# Shaping a minibinder against a helix-turn-helix protein

The target is a helix-turn-helix domain-containing protein from Parvibaculaceae, possibly just one domain of it. The binder is a 65-residue miniprotein. All structures and binding effects described here are computed, and none has been measured.

Target sequence: MTKTLEAYRKKALRDPAVKAEYERLGPEFRIARAIIDARKTARLTQADLATRMGTTQSAIARMESGRQMPSTKTLMKVAEATGTELLVGFG

Starting design: QAEAELEESDDTIKIKVKMKVGGKEYSSYRSIKAKKIDKLTKKQIVEVLKSAHRAFLQILAKINQ

The predicted pose of the binder on its target:
Amino acid sequence: MTKTLEAYRKKALRDPAVKAEYERLGPEFRIARAIIDARKTARLTQADLATRMGTTQSAIARMESGRQMPSTKTLMKVAEATGTELLVGFG
Amino acid sequence: QAEAELEESDDTIKIKVKMKVGGKEYSSYRSIKAKKIDKLTKKQIVEVLKSAHRAFLQILAKINQ
């Protein structure tokens, strides 16, 4: 059986318990995307960013995977290394 | 541009994500141990959705903009 992810996701998120648990990880995903975007805007590879931050390419890959919440200090290092500003908002 | 599918195969559910950007196609795959998409526990459903999102992130990390 094959099913589109969009149709599956729409149905699954009708269950409030599923939706709440999935949305709890939204910040990790948004931060990962922001790091990817900052790196790409600076035209850096993961290895380039790792060198500028004094870390490993695998550490960058982990931050970009959506599996962890980097510290604010780490996010400030990303901004510095990519020549971007760290902007924070509550909505 | 982005296409994602769930496919039942043997004892796994495969999460297939593809994205076409600038004439190039990027793909990422994940799988979980389960037989039927319609019989997943709530915990497994969440894991499918999380895995799919991470597959999208992996593709985004690979493409040049």

The binder's first strand pairs with the target's N-terminal strand, with Ala4, Leu6 and Glu8 making backbone hydrogen bonds to target Leu5, Lys3 and Met1, respectively. The binder's helix begins against target Tyr8 and Val18, passes Tyr22 and Phe29, and ends near Ile36 and Lys40.

Every swap is made in the binder. Each variant is built from the reference, meaning the best design so far, and compared with it.

## The helix and the binder's tail

What does H53R/F56Y do? Binder His53 hydrogen-bonds to target Tyr22 and rests on Phe29, while binder Phe56 has no steady contact.

Result: Predicted affinity is about the same, so the starting design remains the reference. Arg53 keeps the old contacts, packs on target Tyr22 and bonds to its backbone. Tyr56 reaches target Phe29 and hydrogen-bonds to Arg33. Extra contacts alone do not guarantee a gain.

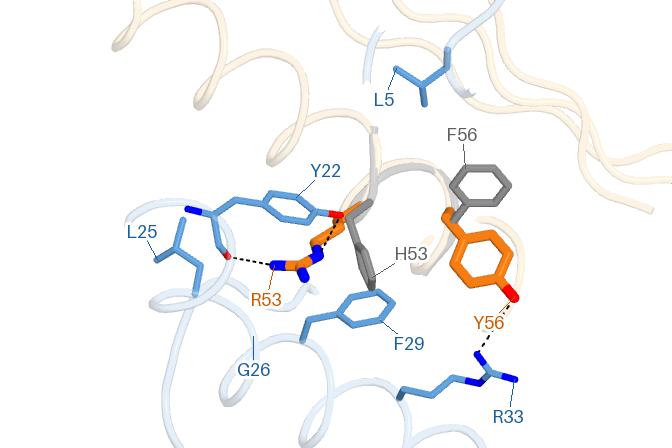
H53R/F56Y near target Tyr22, Phe29 and Arg33, with old side chains gray, new ones orange and target residues blue. These views use one predicted model apiece and draw its polar contacts as dashes; the text goes by what most predictions agree on, which may be fewer bonds.

How does F56I/K62R fare? Binder Phe56 has no regular partner, and Lys62 only grazes target Lys40.

Result: Predicted affinity is lower. Neither new side chain gains a contact, and binder His53 loses its hydrogen bond to target Tyr22. Some packing on target Lys3 and Leu13 also goes, but the cause is unclear.

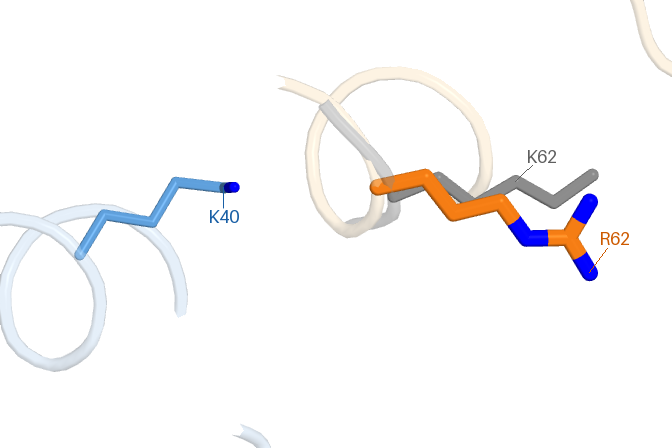
K62R beside target Lys40.

What follows from V48S/Q65Y? Binder Val48 lies against target Tyr8, and Gln65 brushes Lys40.

Result: The variant has lower predicted affinity. Ser48 hydrogen-bonds to target Tyr8 and Tyr65 packs on Lys40, but binder Ile45 leaves Tyr8 and Leu49 leaves Leu13. A polar serine may be a poor substitute for valine in this hydrophobic cluster.

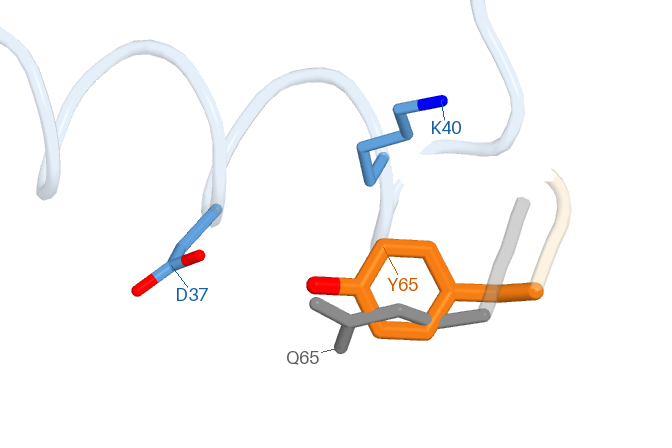
Q65Y near target Asp37 and Lys40.

## The paired strands

How does the strand respond to L6Y/E8A? Besides their backbone bonds, binder Leu6 packs on target Leu5 and Tyr8, and Glu8 on Met1.

Result: Predicted affinity is much lower. Tyr6 touches more of the target strand, but Ala8 lets go of Met1. Binder Asp38 loses its salt bridge to target Lys3, and Val48 its contact with Tyr8. The bulky ring may crowd its neighbors, or the shorter strand pairing may be responsible.

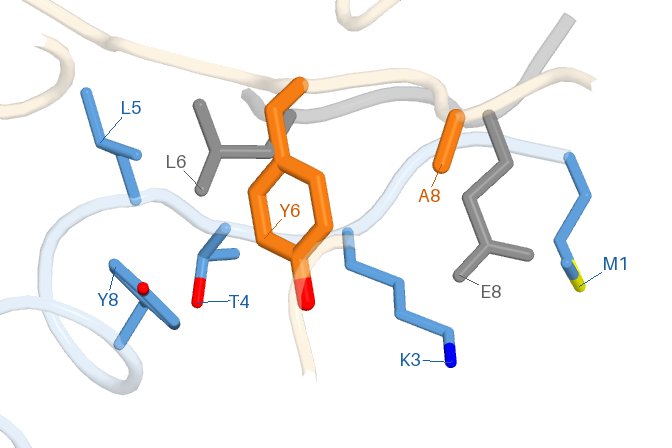
L6Y/E8A with target Met1, Lys3, Thr4, Leu5 and Tyr8.

What about E5R/I63R? Binder Glu5 packs on target Thr2, and the backbone of Ile63 hydrogen-bonds to target Lys40.

Result: This pair lowers predicted affinity. Arg5 touches target Thr2 and Thr4. Arg63 keeps the backbone bond but brings a positive charge close to target Lys40, a plausible source of repulsion.

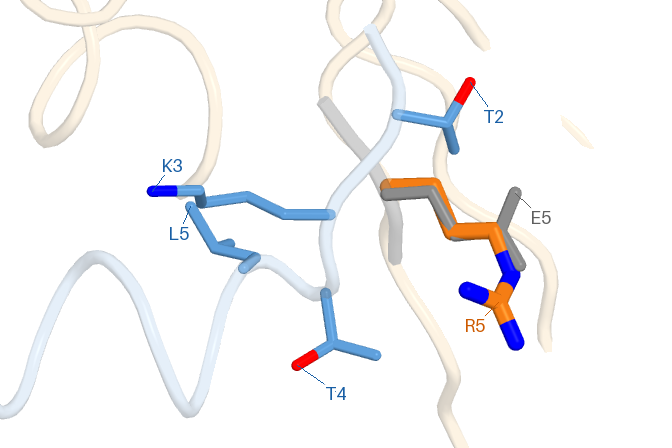
E5R alongside target Thr2, Lys3, Thr4 and Leu5.

What happens with E5V/F56Y? Binder Glu5 sits on target Thr2, and Phe56 makes no lasting contact.

Result: Predicted affinity is higher, and this variant becomes the reference. Val5 still packs on target Thr2, Tyr56 just skims Arg33, and binder His53 loses its bond to Tyr22, so contacts do not explain the gain. Valine's preference for strands may help, though neither swap is tested alone.

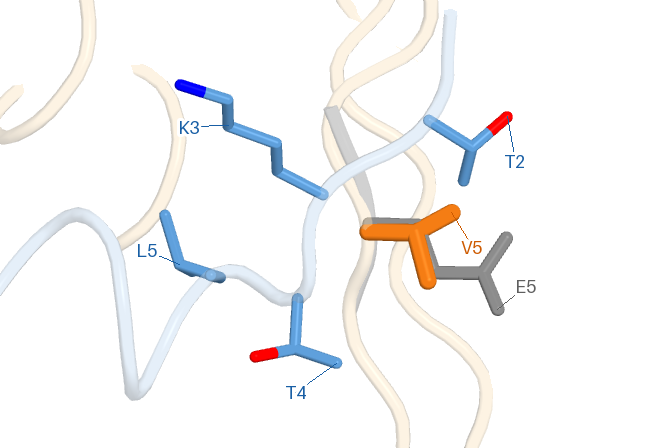
E5V alongside target Thr2, Lys3, Thr4 and Leu5.

## The strand edge and both ends of the helix

How does E7W/L57I compare? Binder Glu7 lightly touches target Met1 and Thr2, and Leu57 packs on Arg33.

Result: The predicted affinity comes out lower. Trp7 packs on target Thr2, but binder Glu8 loses its hold on Met1. Ile57 contacts target Phe29 in place of Arg33. A frayed strand end or isoleucine's poorer fit in a helix could each contribute.

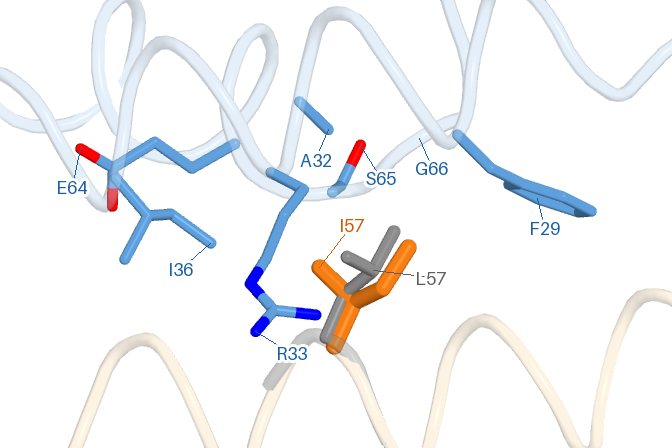
L57I among target Phe29, Ala32, Arg33 and Ile36.

What is the effect of L60F/A61L? Binder Leu60 packs on target Arg33 and Ile36. Ala61 also touches Ile36, and its backbone bonds to target Arg39.

Result: Predicted affinity is far lower. Both new residues touch target Ile36, and Phe60 reaches Asp37, but the backbone bonds from binder position 61 to Arg39 and from Ile63 to Lys40 disappear. The added bulk probably pushes the helix end away.

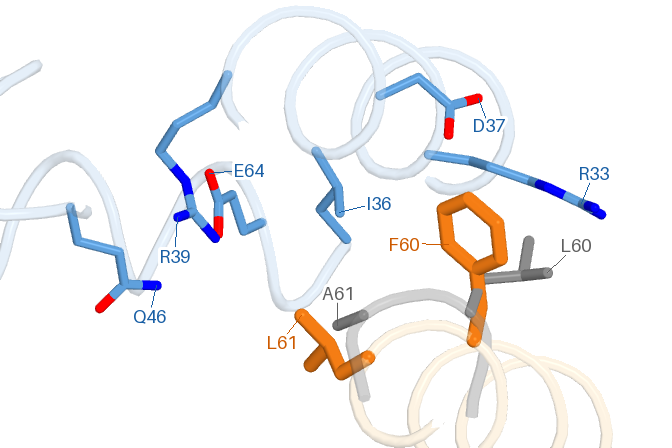
L60F/A61L near target Arg33, Ile36, Asp37 and Arg39.

Where does E7D/I45L lead? Binder Glu7 grazes target Met1 and Thr2, while Ile45 packs on Tyr8 and Val18.

Result: Predicted affinity is much lower, and the binder has no reliable modelled placement. Leucine branches farther from the backbone than isoleucine and might fit badly here, but there are no trustworthy contacts to check this against.

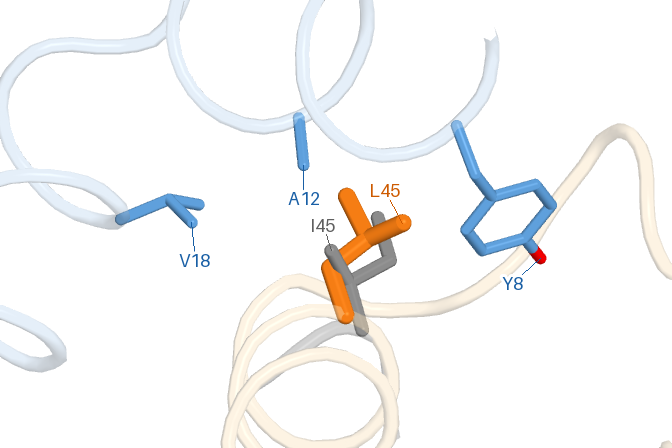
I45L with target Tyr8, Ala12 and Val18.

And E7D/L60E? Binder Glu7 again starts at the edge of target Met1 and Thr2, and Leu60 lies on Arg33 and Ile36.

Result: Predicted affinity is lower. Asp7 hydrogen-bonds to target Thr2. Glu60 makes a backbone bond to target Lys40 but gives up the leucine's packing, a likely cost. Since Asp7 allows a defined complex here, suspicion for the previous result leans toward Leu45.

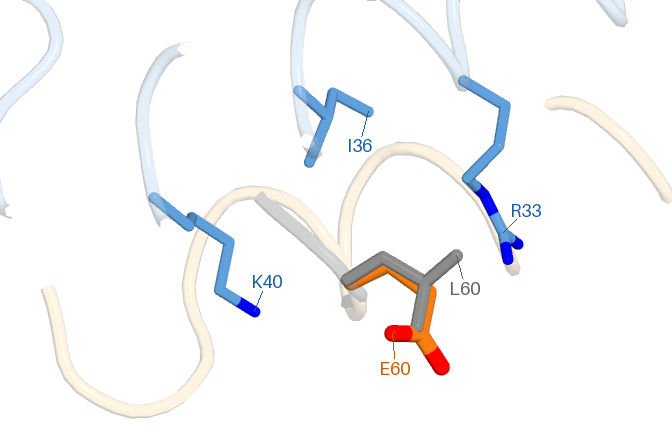
L60E near target Arg33, Ile36 and Lys40.

## The helix face and its flanks

What does K50R/H53R bring? In the reference, binder Lys50 packs on target Leu25 and His53 on Phe29.

Result: With higher predicted affinity, this becomes the reference. Arg50 keeps target Leu25 and adds a salt bridge to Glu28. Arg53 packs on target Tyr22 and Phe29 and hydrogen-bonds to Tyr22, including its backbone. Binder Tyr56 and Leu57 also settle on Phe29. Arginine can offer both a packing surface and a polar tip, which probably suits this patch. H53R brought no net gain alongside F56Y earlier, so Arg50 or the combination may be what matters.

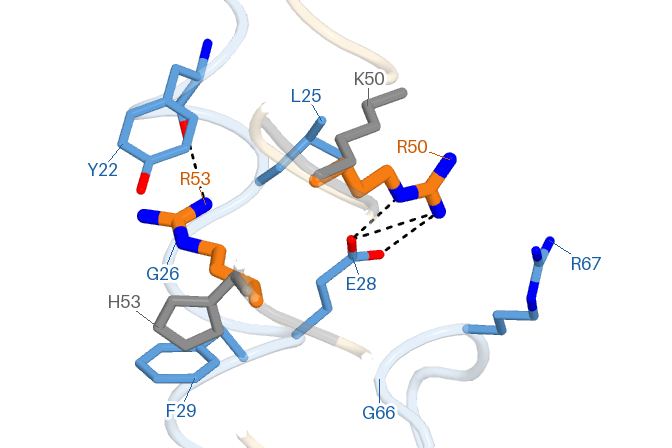
K50R/H53R with target Tyr22, Leu25, Glu28 and Phe29.

How does I45A/K62R turn out? Binder Ile45 packs on target Tyr8 and Val18, and Lys62 has no steady partner.

Result: Predicted affinity is higher again, and both swaps enter the reference. Ala45 touches only target Val18, while binder Leu40 now reaches Tyr8, Leu49 regains Leu13, and Arg54 bonds to the backbone of Gly66. Arg62 merely brushes target Lys40. A small, helix-friendly residue at 45 may let its neighbors seat better, consistent with the poor showing of Leu45.

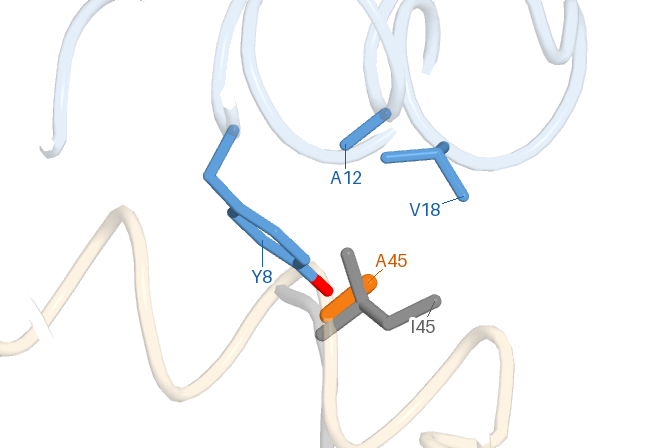
I45A with target Tyr8, Ala12 and Val18.

What changes with L40M/Q65N? Binder Leu40 packs on target Tyr8, and Gln65 skims Lys40 and Arg43.

Result: Predicted affinity is essentially unchanged, and the reference stays. Met40 covers target Tyr8 too, suggesting that either hydrophobic side chain serves. Asn65 makes only glancing contacts.

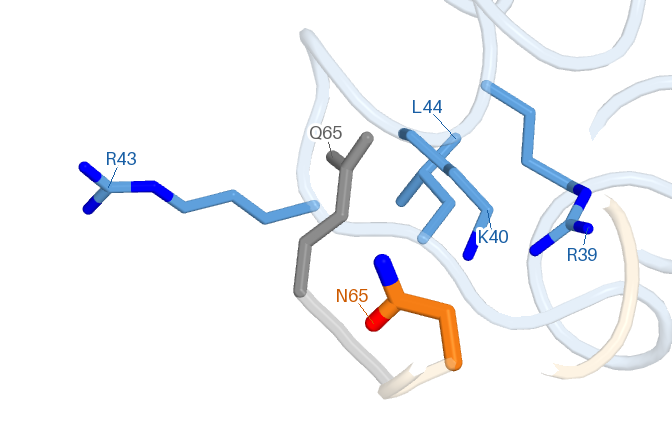
Q65N near target Arg39, Lys40, Arg43 and Leu44, with the old binder laid onto the new pose.

What comes of L6E/L49I? Binder Leu6 pairs with the backbone of target Lys3 and packs on Tyr8. Leu49 nestles among target Tyr8, Arg9, Leu13 and Tyr22.

Result: Far lower affinity is predicted. Glu6 moves to target Thr2, binder Val5 takes over the bond to Lys3, and Ala4 loses Leu5, so the strand appears to slip out of register. Ile49 retains only target Arg9 and Tyr22. Both positions abandon Tyr8, which likely adds to the cost.

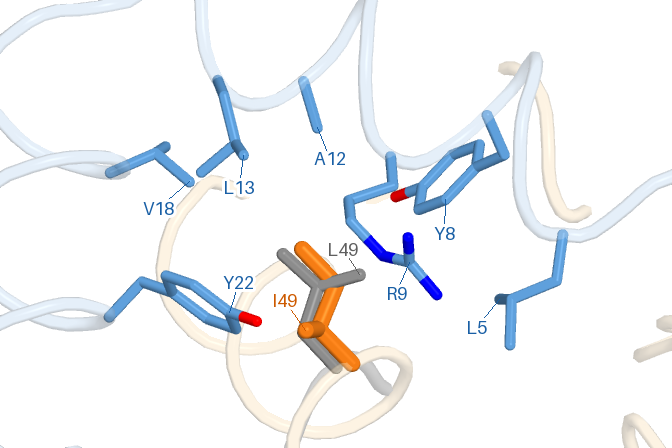
L49I among target Tyr8, Arg9, Leu13 and Tyr22.

## The tail and the target's Arg67 loop

How does I63V/Q65N behave? Binder Ile63 bonds through its backbone to target Lys40, and Gln65 grazes Lys40 and Arg43.

Result: Predicted affinity holds level, leaving the reference in place. Val63 keeps the bond, which needs no particular side chain, and Asn65 has no steady contact.

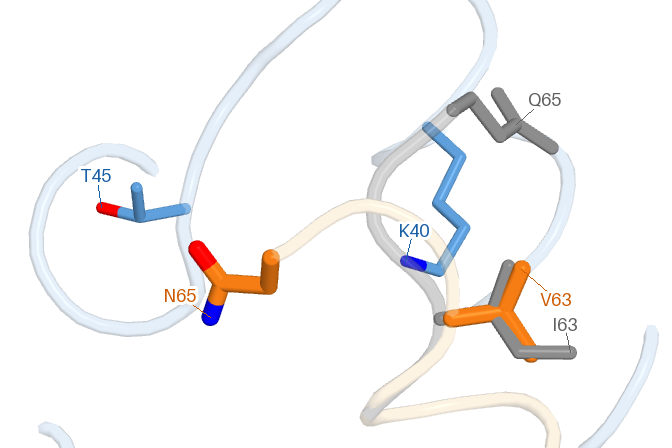
I63V/Q65N near target Lys40 and Thr45, with the old binder laid onto the new pose.

What does R30E/Q65N do? Binder Arg30 has no consistent partner in the reference, and Gln65 only brushes target Lys40 and Arg43.

Result: There is little change in predicted affinity, and neither swap is kept. Glu30 forms a salt bridge with target Arg67, while binder Arg54 loses its bond to Gly66. The two may offset each other. Asn65 remains peripheral.

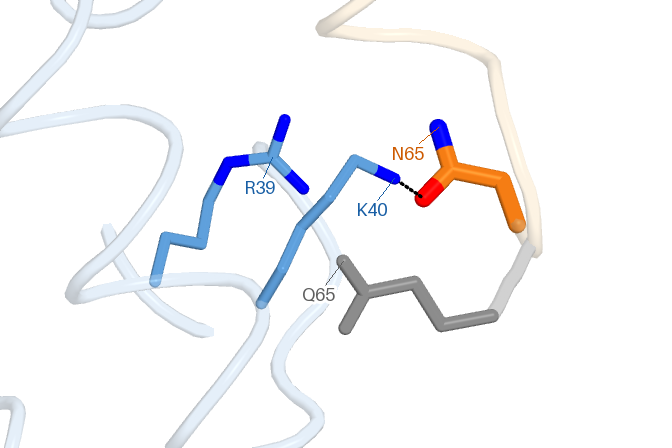
Q65N near target Arg39 and Lys40, with the old binder laid onto the new pose.

What about R54I/I63V? Binder Arg54 forms a salt bridge with target Glu28, bonds to the backbone of Gly66 and packs on Arg67. Ile63 makes its backbone bond to target Lys40.

Result: Predicted affinity is comparable, so the reference stands. Ile54 keeps only the packing on target Arg67, and Val63 preserves its bond. The arginine's polar contacts seem dispensable, perhaps because water competes for them.

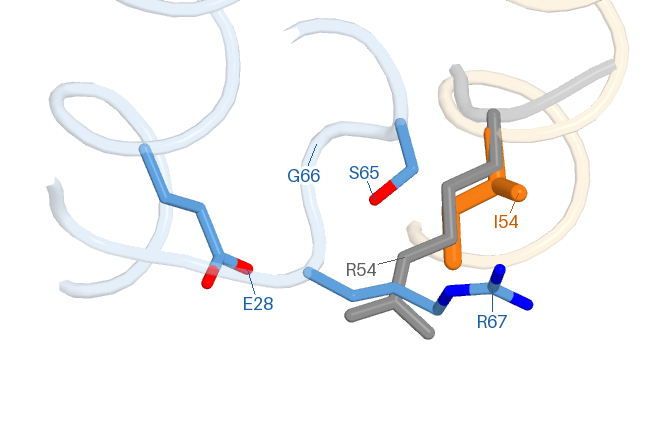
R54I with target Glu28, Ser65, Gly66 and Arg67.

## The helix and its neighboring loop and strand

How does D38E/L57P fare? Binder Asp38 lightly touches target Met1 and Lys3. Leu57 packs on target Phe29, Ala32, Arg33 and Ile36.

Result: Predicted affinity is much lower, and no dependable bound arrangement emerges. Proline is the likelier cause, since it cannot donate a helical backbone hydrogen bond and replaces a well-packed leucine.

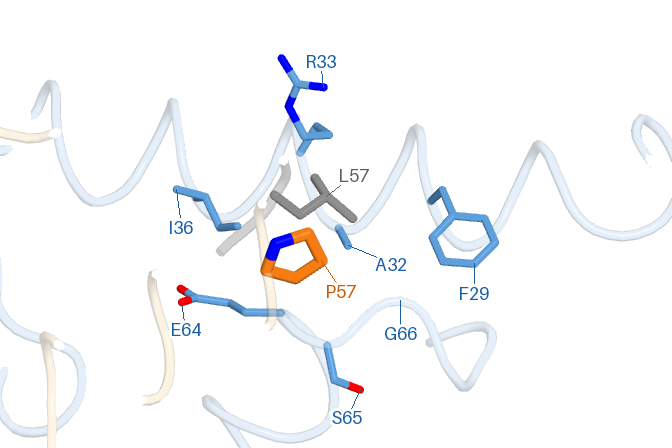
L57P among target Phe29, Ala32, Arg33 and Ile36.

What happens with E7A/R50L? Binder Glu7 grazes target Met1 and Thr2, while Arg50 packs on Leu25 and pairs with Glu28.

Result: Predicted affinity is lower. Ala7 stays marginal, and binder Val5 leaves target Thr2. Leu50 packs on target Tyr22 and Leu25 but cannot form the salt bridge, whose loss plausibly outweighs the extra packing.

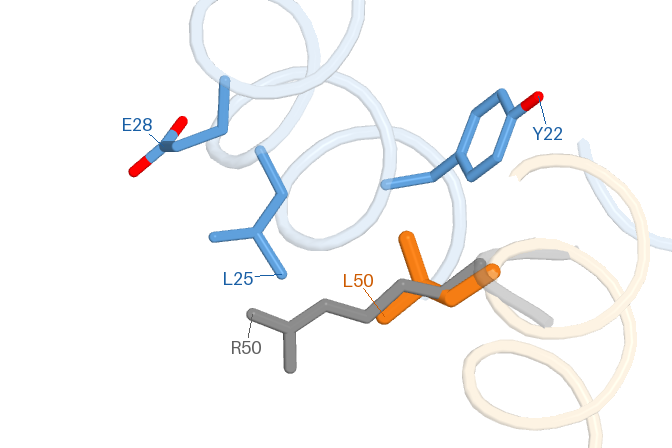
R50L with target Tyr22, Leu25 and Glu28.

## The final design

The best design is the reference established by I45A/K62R. It carries E5V/I45A/K50R/H53R/F56Y/K62R, has a confidently modelled interface, and has much higher predicted affinity than the starting design.

Final sequence: QAEAVLEESDDTIKIKVKMKVGGKEYSSYRSIKAKKIDKLTKKQAVEVLRSARRAYLQILARINQ

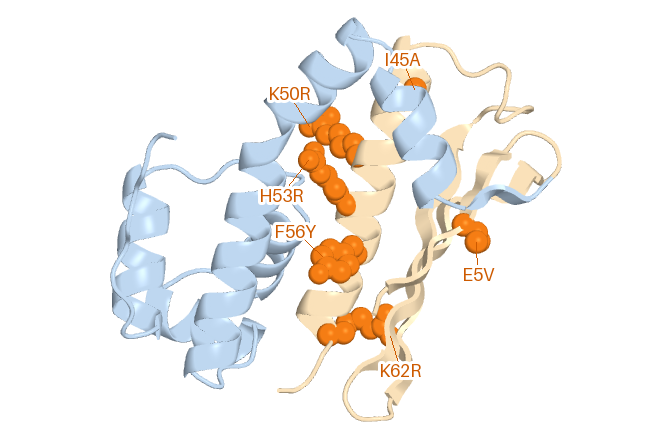
The final complex, with the target pale blue, the binder pale orange and side chains that differ from the start as orange spheres.

## What this target wants

The swaps come in pairs, so preferences at single positions are inferences. The predictions favor a binder strand held in register with the target's N-terminus through positions 4, 6 and 8, with valine at 5 and leucine at 6. Around target Tyr8 and Val18, they favor hydrophobic residues at binder positions 40 and 48, a small alanine at 45 and leucine at 49.

Along the helix, they favor arginines at binder positions 50 and 53, facing target Glu28 and Tyr22, with Tyr56 against target Phe29. Binder Leu57, Leu60 and a small Ala61 suit the surface around target Ile36. Binder positions 54, 63 and 65 tolerate the isoleucine, valine and asparagine tried there, respectively.

The predictions argue against aromatic bulk or charge at binder position 6, leucine at 45, polar replacements at 48 and 60, and proline within the helix. They also disfavor enlarging 60 and 61 together, or placing arginine at 63 beside the target's positively charged Lys40.